Client: How can a small binder cover a greasy helical surface while also satisfying the charged side chains around it? My target is an RNA polymerase sigma factor from Acidobacteriota, possibly a single domain of it.

Target sequence: MTVAIAVMDYAETDQRERLSHEQFERFYTRTMSRLRFYICRVASNEAIADDILQESYIRLLNAPPMTERERKSYLYRVATNLITDHWRAENRRQRWWGEWFRRATQVRSGGLDLGFDVWQLFALVSIRDRALLWLAYVEEADHQEIASTLHLREMSVKVLLHRARRRMEAVLRKHGFEESDG

Starting binder, 65 residues: MSIRILERLLQFARRLASRNSDDDEKADKLFALLLKAMVAISMDDDDPEGYAWLLRAYEEFLEER

Predicted structure:
Amino acid sequence: MTVAIAVMDYAETDQRERLSHEQFERFYTRTMSRLRFYICRVASNEAIADDILQESYIRLLNAPPMTERERKSYLYRVATNLITDHWRAENRRQRWWGEWFRRATQVRSGGLDLGFDVWQLFALVSIRDRALLWLAYVEEADHQEIASTLHLREMSVKVLLHRARRRMEAVLRKHGFEESDG
Amino acid sequence: MSIRILERLLQFARRLASRNSDDDEKADKLFALLLKAMVAISMDDDDPEGYAWLLRAYEEFLEER
Repeated sequence: MTVAIAVMDYAETDQRERLSHEQFERFYTRTMSRLRFYICRVASNEAIADDILQESYIRLLNAPPMTERERKSYLYRVATNLITDHWRAENRRQRWWGEWFRRATQVRSGGLDLGFDVWQLFALVSIRDRALLWLAYVEEADHQEIASTLHLREMSVKVLLHRARRRMEAVLRKHGFEESDG
Repeated sequence: MSIRILERLLQFARRLASRNSDDDEKADKLFALLLKAMVAISMDDDDPEGYAWLLRAYEEFLEER
């Protein structure tokens, strides 16, 4: 919590700065665990999660005053931009889809087992689809907030979310969720 | 145990999607429930009340009572 310590130094000089410190700490405590999990699952890359998490809160501390709902939307917008920037940088450095795919599927079981991690299935859709699904269904963001977070037109969010849902359904069917005849 | 609930939700999602009625609202509710379940189960150590909420939300989704 190095960022929180820096904010606490202000609390000794002004009541408004002290109140801001308490507000930040409550918001951080309420949001940090899920935001970190969001970054891990949407980027499909745990190694960058702590860096993106820290940078997201640093940018929030430098943002103008806003409501708590606006802070949450801003926080996810910053994190998603950082995920996207990392993905674009990774694509420029290397283009080894075949090698990565071969390693990812090296161990096979022939179908979906009861112990299969559904997060592996979530990772089979695109980063944008993962973010759409999470923002809409886990964070319950409205279409305007989703559009702002993902740099989309609000009018497009409904269609894109529907497509993301359909692609996720196709992944679920393809990987062995068989319907019993009961 | 948690995996069983998730599997049932996934099976129900497939059935609802294949029926293709006026069900975008039901499909949205089901995907919300599915994704929240995935998150709650994965973070179980930090959210025992999330599991209880999940069971209640699932029963309400089944139109019950």

Consultant: The binder's second helix lays F31, L35, M38, V39 and M43 across a surface that includes target F37, W119, Y137 and M168. Its first helix reaches target V118, L172 and F177. At the edges, binder D24 and D28 pair with target R165, and binder K36 with target E140. All structures and binding outcomes here are computed, not measured. Each step modifies the best binder so far, called the reference.

Client: Tell me whether E7R with F31E affects binding.

Consultant: It seems to: predicted binding weakens greatly. Binder E7 only grazes target L114, but F31 nestles among target Y137, R165, M168 and E169. The variant has no reliable placement, so its contacts are unknown. Swapping a packed ring for a carboxylate beside an acidic target residue is the likely problem.

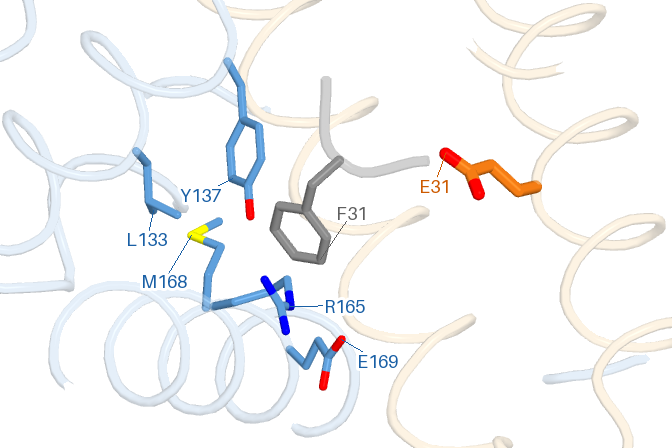
F31E, overlaid on the earlier pose near target Y137, R165, M168 and E169, with the old side chain gray, the new orange and target residues blue. Only one of the repeated predictions is pictured each time, with dashes for its possible hydrogen bonds; the text follows the consensus of the predictions, so the two can differ.

Client: Are A32I, M38L and V39T bad news for binding?

Consultant: Yes, very bad news in the prediction. In the reference's second helix, A32 meets target Y137, M38 meets target V118 and W119, and V39 sits among target F37, W119, W134 and V138. No convincing complex emerges afterward. Threonine's hydroxyl may suit that nonpolar patch poorly, but any of the three could be responsible.

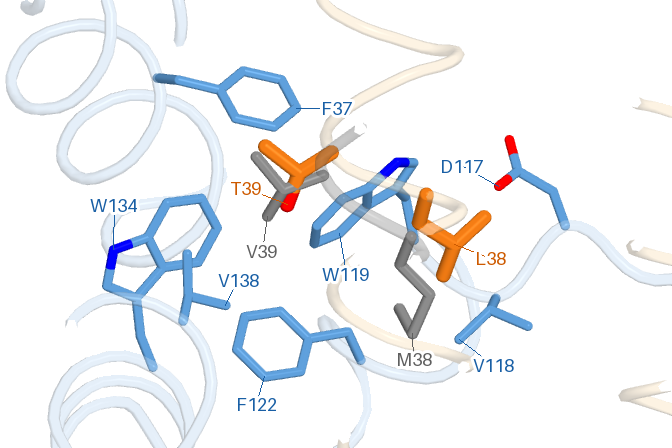
V39T and M38L beside target F37, V118, W119, W134 and V138.

Client: Does A32G with M43F undermine what the reference already does well?

Consultant: Yes, it is predicted to undermine it. Glycine retains little of alanine's contact with target Y137, and binder K36 stops packing against target E140. Phenylalanine touches target S33, R34 and F37, as methionine does. Glycine may also loosen the second helix, though its effect is not isolated.

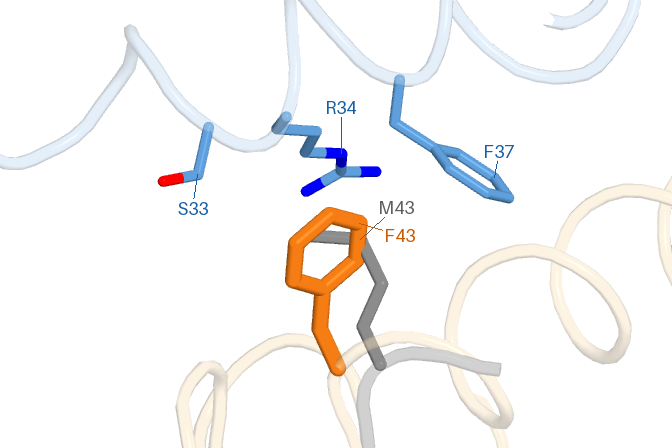
M43F beside target S33, R34 and F37.

Client: Do I3L and F31V compromise binding relative to the reference?

Consultant: Yes, modelled binding suffers severely. Binder I3, early in the first helix, only brushes target L114, whereas F31 is central. The variant cannot be placed with confidence. Plausibly, valine is too short to fill the space between target Y137 and M168.

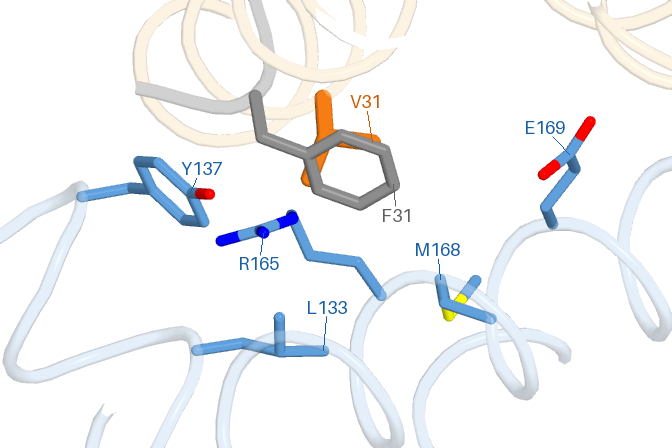
F31V among target L133, Y137, R165, M168 and E169.

Client: Does the binder bind better with E7R, F31W and L35M?

Consultant: Yes, it is predicted to bind better, and all three enter the reference. Binder W31 keeps phenylalanine's partners, adds target L133 and L172, and hydrogen-bonds to target E169. An indole offers both a broader face and an NH donor, which seems to suit this partly polar pocket. Binder M35 extends leucine's contacts to target W134 and V138, and R7 settles against target L114, although binder L6 leaves target V118. The credit cannot be divided.

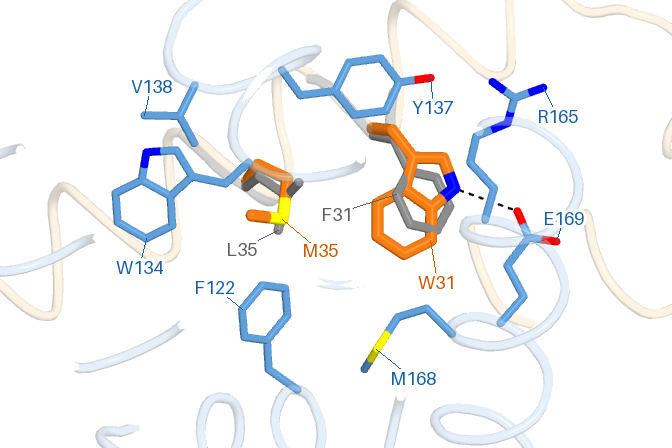
F31W and L35M with target F122, W134, Y137, V138, M168 and E169.

Client: Tell me whether L16I with W31Y makes a difference.

Consultant: It appears to: computed binding falls sharply. Tyrosine keeps target Y137, R165 and M168 but loses L133, L172 and the hydrogen bond to E169. In the first helix, binder position 16 gives up only a faint touch on target E169. A polar aromatic ring apparently is no substitute for tryptophan's shape.

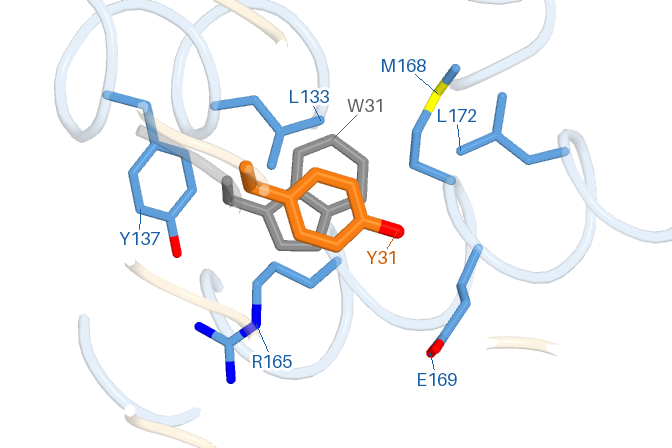
W31Y among target L133, Y137, R165, M168, E169 and L172.

Client: Is the combination of R7A, R14E and M38I bad news?

Consultant: Yes, predicted binding is much weaker. Binder A7 lets go of target L114. Further along the first helix, E14 gains a salt bridge to target R173, but loses arginine's hydrogen bond to the target F177 backbone and sits near the like charge of target E178. Binder I38 still meets target V118 and W119. A new salt bridge need not repay what is lost around it.

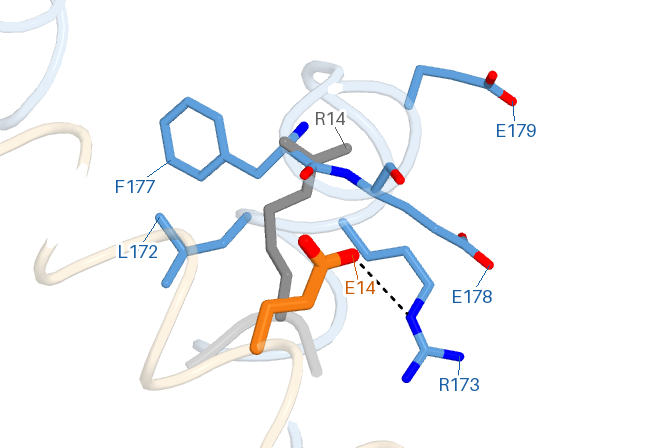
R14E near target L172, R173, F177, E178 and E179.

Client: Do S21G and M35K undermine the reference?

Consultant: Yes, heavily, according to the prediction. Binder S21, in the loop, hardly reaches target R166, while M35 lies against target F122, L133, W134, Y137 and V138. There is no dependable pose for the variant, but burying lysine's charge in such an oily place is probably costly.

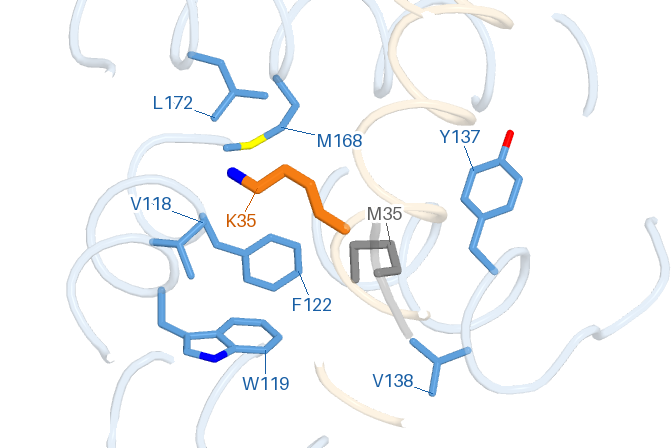
M35K, overlaid on the earlier pose, with target W119, F122, Y137, V138 and M168.

Client: Does D24K with A32F compromise binding?

Consultant: No, it roughly matches the reference in predicted binding, and neither change is kept. Binder position 24, early in the second helix, loses its salt bridge to target R165, while F32 keeps target Y137 and adds E140. The loss and gain may cancel, or both may matter little.

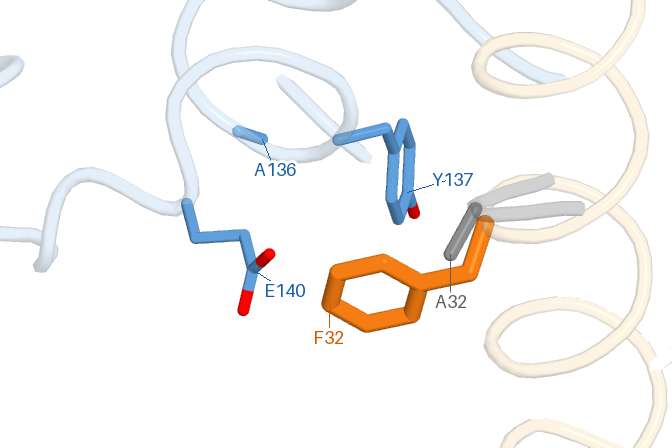
A32F beside target A136, Y137 and E140.

Client: Is binding better with W31F and M43G?

Consultant: No, it is predicted to be far worse. Returning to phenylalanine gives up target L133 and L172 and the hydrogen bond to target E169. At the far end of the binder's second helix, glycine has no side chain to replace methionine's contacts with target S33, R34 and F37. Both losses probably contribute.

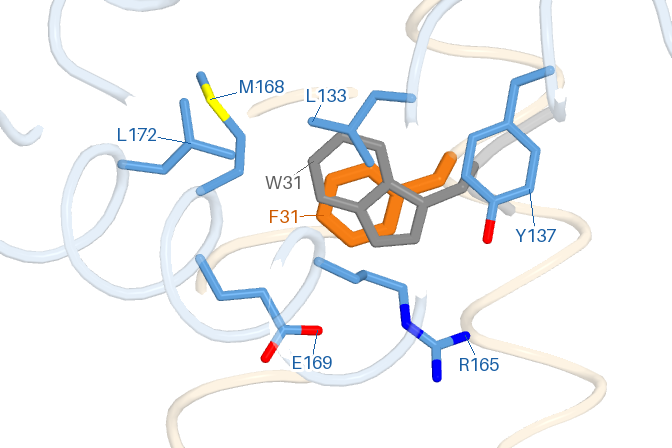
W31F among target L133, Y137, R165, M168, E169 and L172.

Client: Tell me whether D22E and A32K affect how the binder binds.

Consultant: They seem to: predicted binding improves, and this pair joins the reference. Binder K32 trades alanine's packing on target Y137 for a salt bridge with target E140, a sensible match at an acidic edge. In the binder's loop, E22 approaches the like charge of target E169, whereas D22 has no stable partner. Binder L16, A17 and D24 also gain contacts, so the lysine may not be the whole explanation.

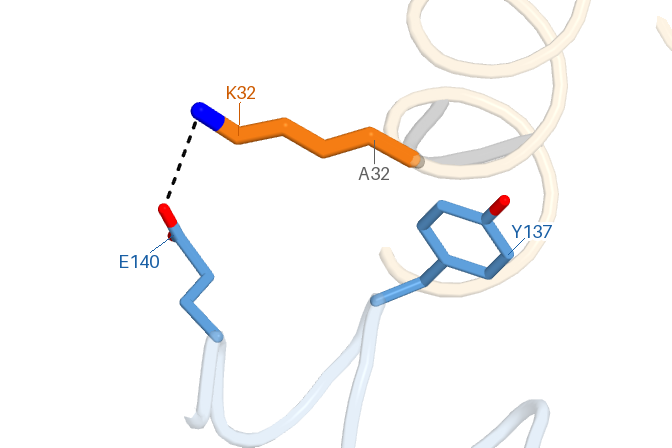
A32K beside target Y137 and E140.

Client: Is S18W with K32S bad news for binding?

Consultant: Yes, the computed loss is large. Binder S32 rests against target Y137 but cannot make lysine's salt bridge to target E140. At the end of the first helix, W18 leans on target R173 in place of serine's hydrogen bond to it. Each change exchanges a polar interaction for simple packing, which may be a poor trade at these charged edges.

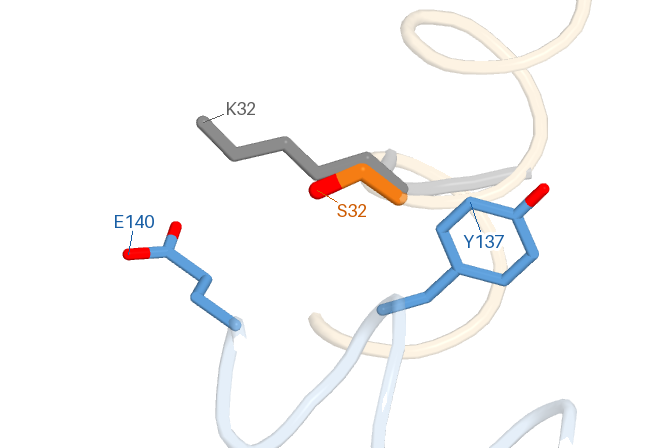
K32S beside target Y137 and E140.

Client: Do R15T and S42W undermine the reference?

Consultant: Yes, modelled binding weakens. Binder position 15, in the first helix, has no lasting target contact either way. In the second helix, S42 touches target F37 and hydrogen-bonds to target W119, while tryptophan touches both but loses that bond. Binder L16, A17 and D24 lose contacts too, suggesting that the bulky ring shifts the binder.

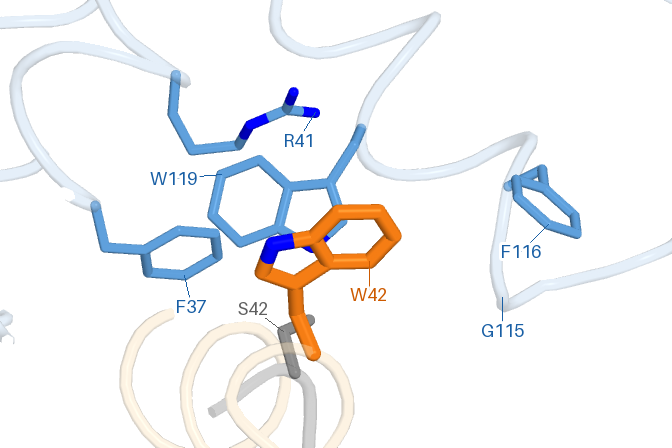
S42W near target F37, R41, G115, F116 and W119.

Client: Does R7P with A27V compromise binding?

Consultant: Yes, it is expected to. Binder R7 only skims target L114 in this reference, and proline loses even that. In the second helix, V27 sits more loosely against target R165 than alanine does. Contact with target L172 passes from binder L10 and R14 to A13 and A17, perhaps because proline distorts the first helix.

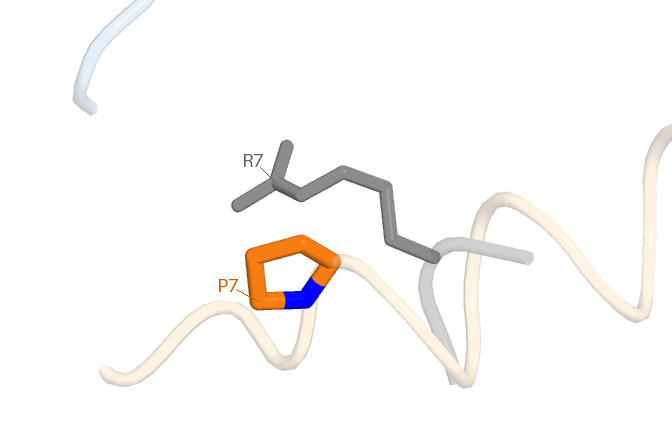
R7P, with the old binder overlaid on the new pose and no target residue close enough to draw.

Client: Does the binder bind better with L16Q and S42T?

Consultant: Yes, predicted binding is better, and both are carried forward. Binder T42 keeps serine's contact with target F37 and its hydrogen bond to target W119, and now packs against that tryptophan too. The extra methyl group plausibly fills a small gap without sacrificing the hydroxyl. Binder Q16, like leucine, touches target E169 and bonds through its backbone to target R166, so its contacts reveal no advantage.

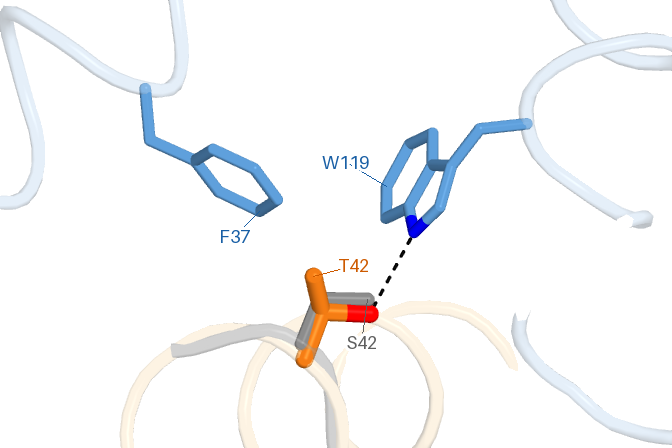
S42T beside target F37 and W119.

Client: Tell me whether Q11R, F12R and S18R affect binding.

Consultant: They appear to: computed binding drops steeply. All lie in the binder's first helix. R11 still touches target E179 but loses glutamine's hydrogen bond to it and its contact with target F177. Position 12 stays off the target. R18 loses serine's hydrogen bond to target R173, and the two positive charges may repel.

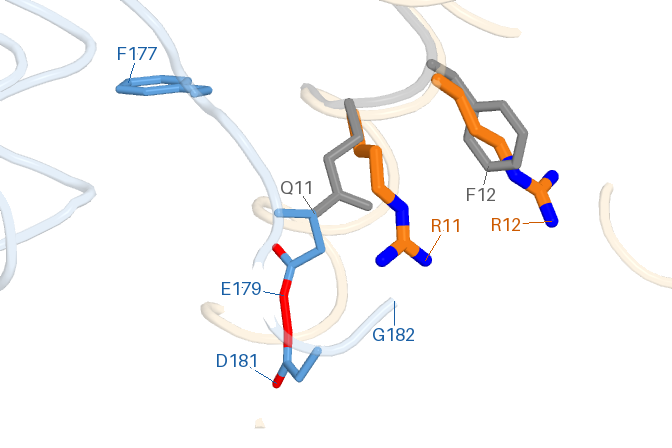
Q11R and F12R with target F177, E179, D181 and G182.

Client: Are I3V and L6I bad news?

Consultant: Yes, predicted binding is far weaker. Near the start of the binder's first helix, V3 keeps isoleucine's contact with target L114, and position 6 swaps a faint touch on target G115 for one on V118. Further along, binder Q16, A17 and R19 lose contacts with target E169, R173 and R166, respectively. The helix may shift, but the local contacts do not explain so large a loss.

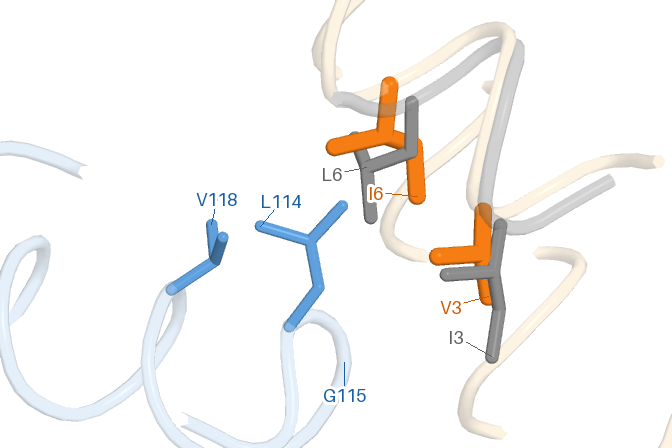
L6I and I3V near target L114, G115 and V118.

Client: Which binder is best overall?

Consultant: The reference carrying E7R, L16Q, D22E, F31W, A32K, L35M and S42T. It is predicted to bind far better than the start, with a confidently modelled interface in which binder E22 also forms salt bridges to target R165 and R166.

Final binder: MSIRILRRLLQFARRQASRNSEDDEKADKLWKLLMKAMVAITMDDDDPEGYAWLLRAYEEFLEER

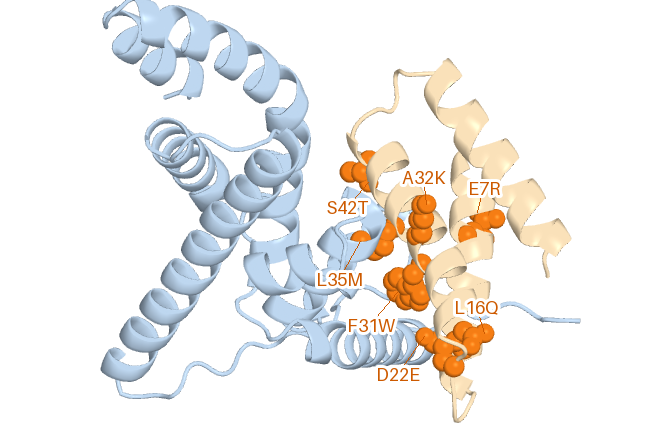
The whole final complex, with the target pale blue, the binder pale orange and side chains that differ from the start as orange spheres.

Client: So what does this target want from a binder?

Consultant: The predictions favor a largely nonpolar face on the binder's second helix: tryptophan at 31 to fill the pocket and bond to target E169, with M35, M38, V39 and M43 continuing the stripe. They favor a small hydroxyl-bearing residue at 42, beside target W119. Around the rim, they favor complementary charges, with lysines at 32 and 36 facing target E140 and acids at 22, 24 and 28 facing target R165, though D24 may be dispensable. On the first helix, they favor keeping L10's packing and the hydrogen bonds of Q11, R14 and S18.

They disfavor charge at 31 or 35, smaller side chains at 31, great bulk at 42, and glycine or proline within the helices. Because the changes come in groups, each preference for a single position remains an inference.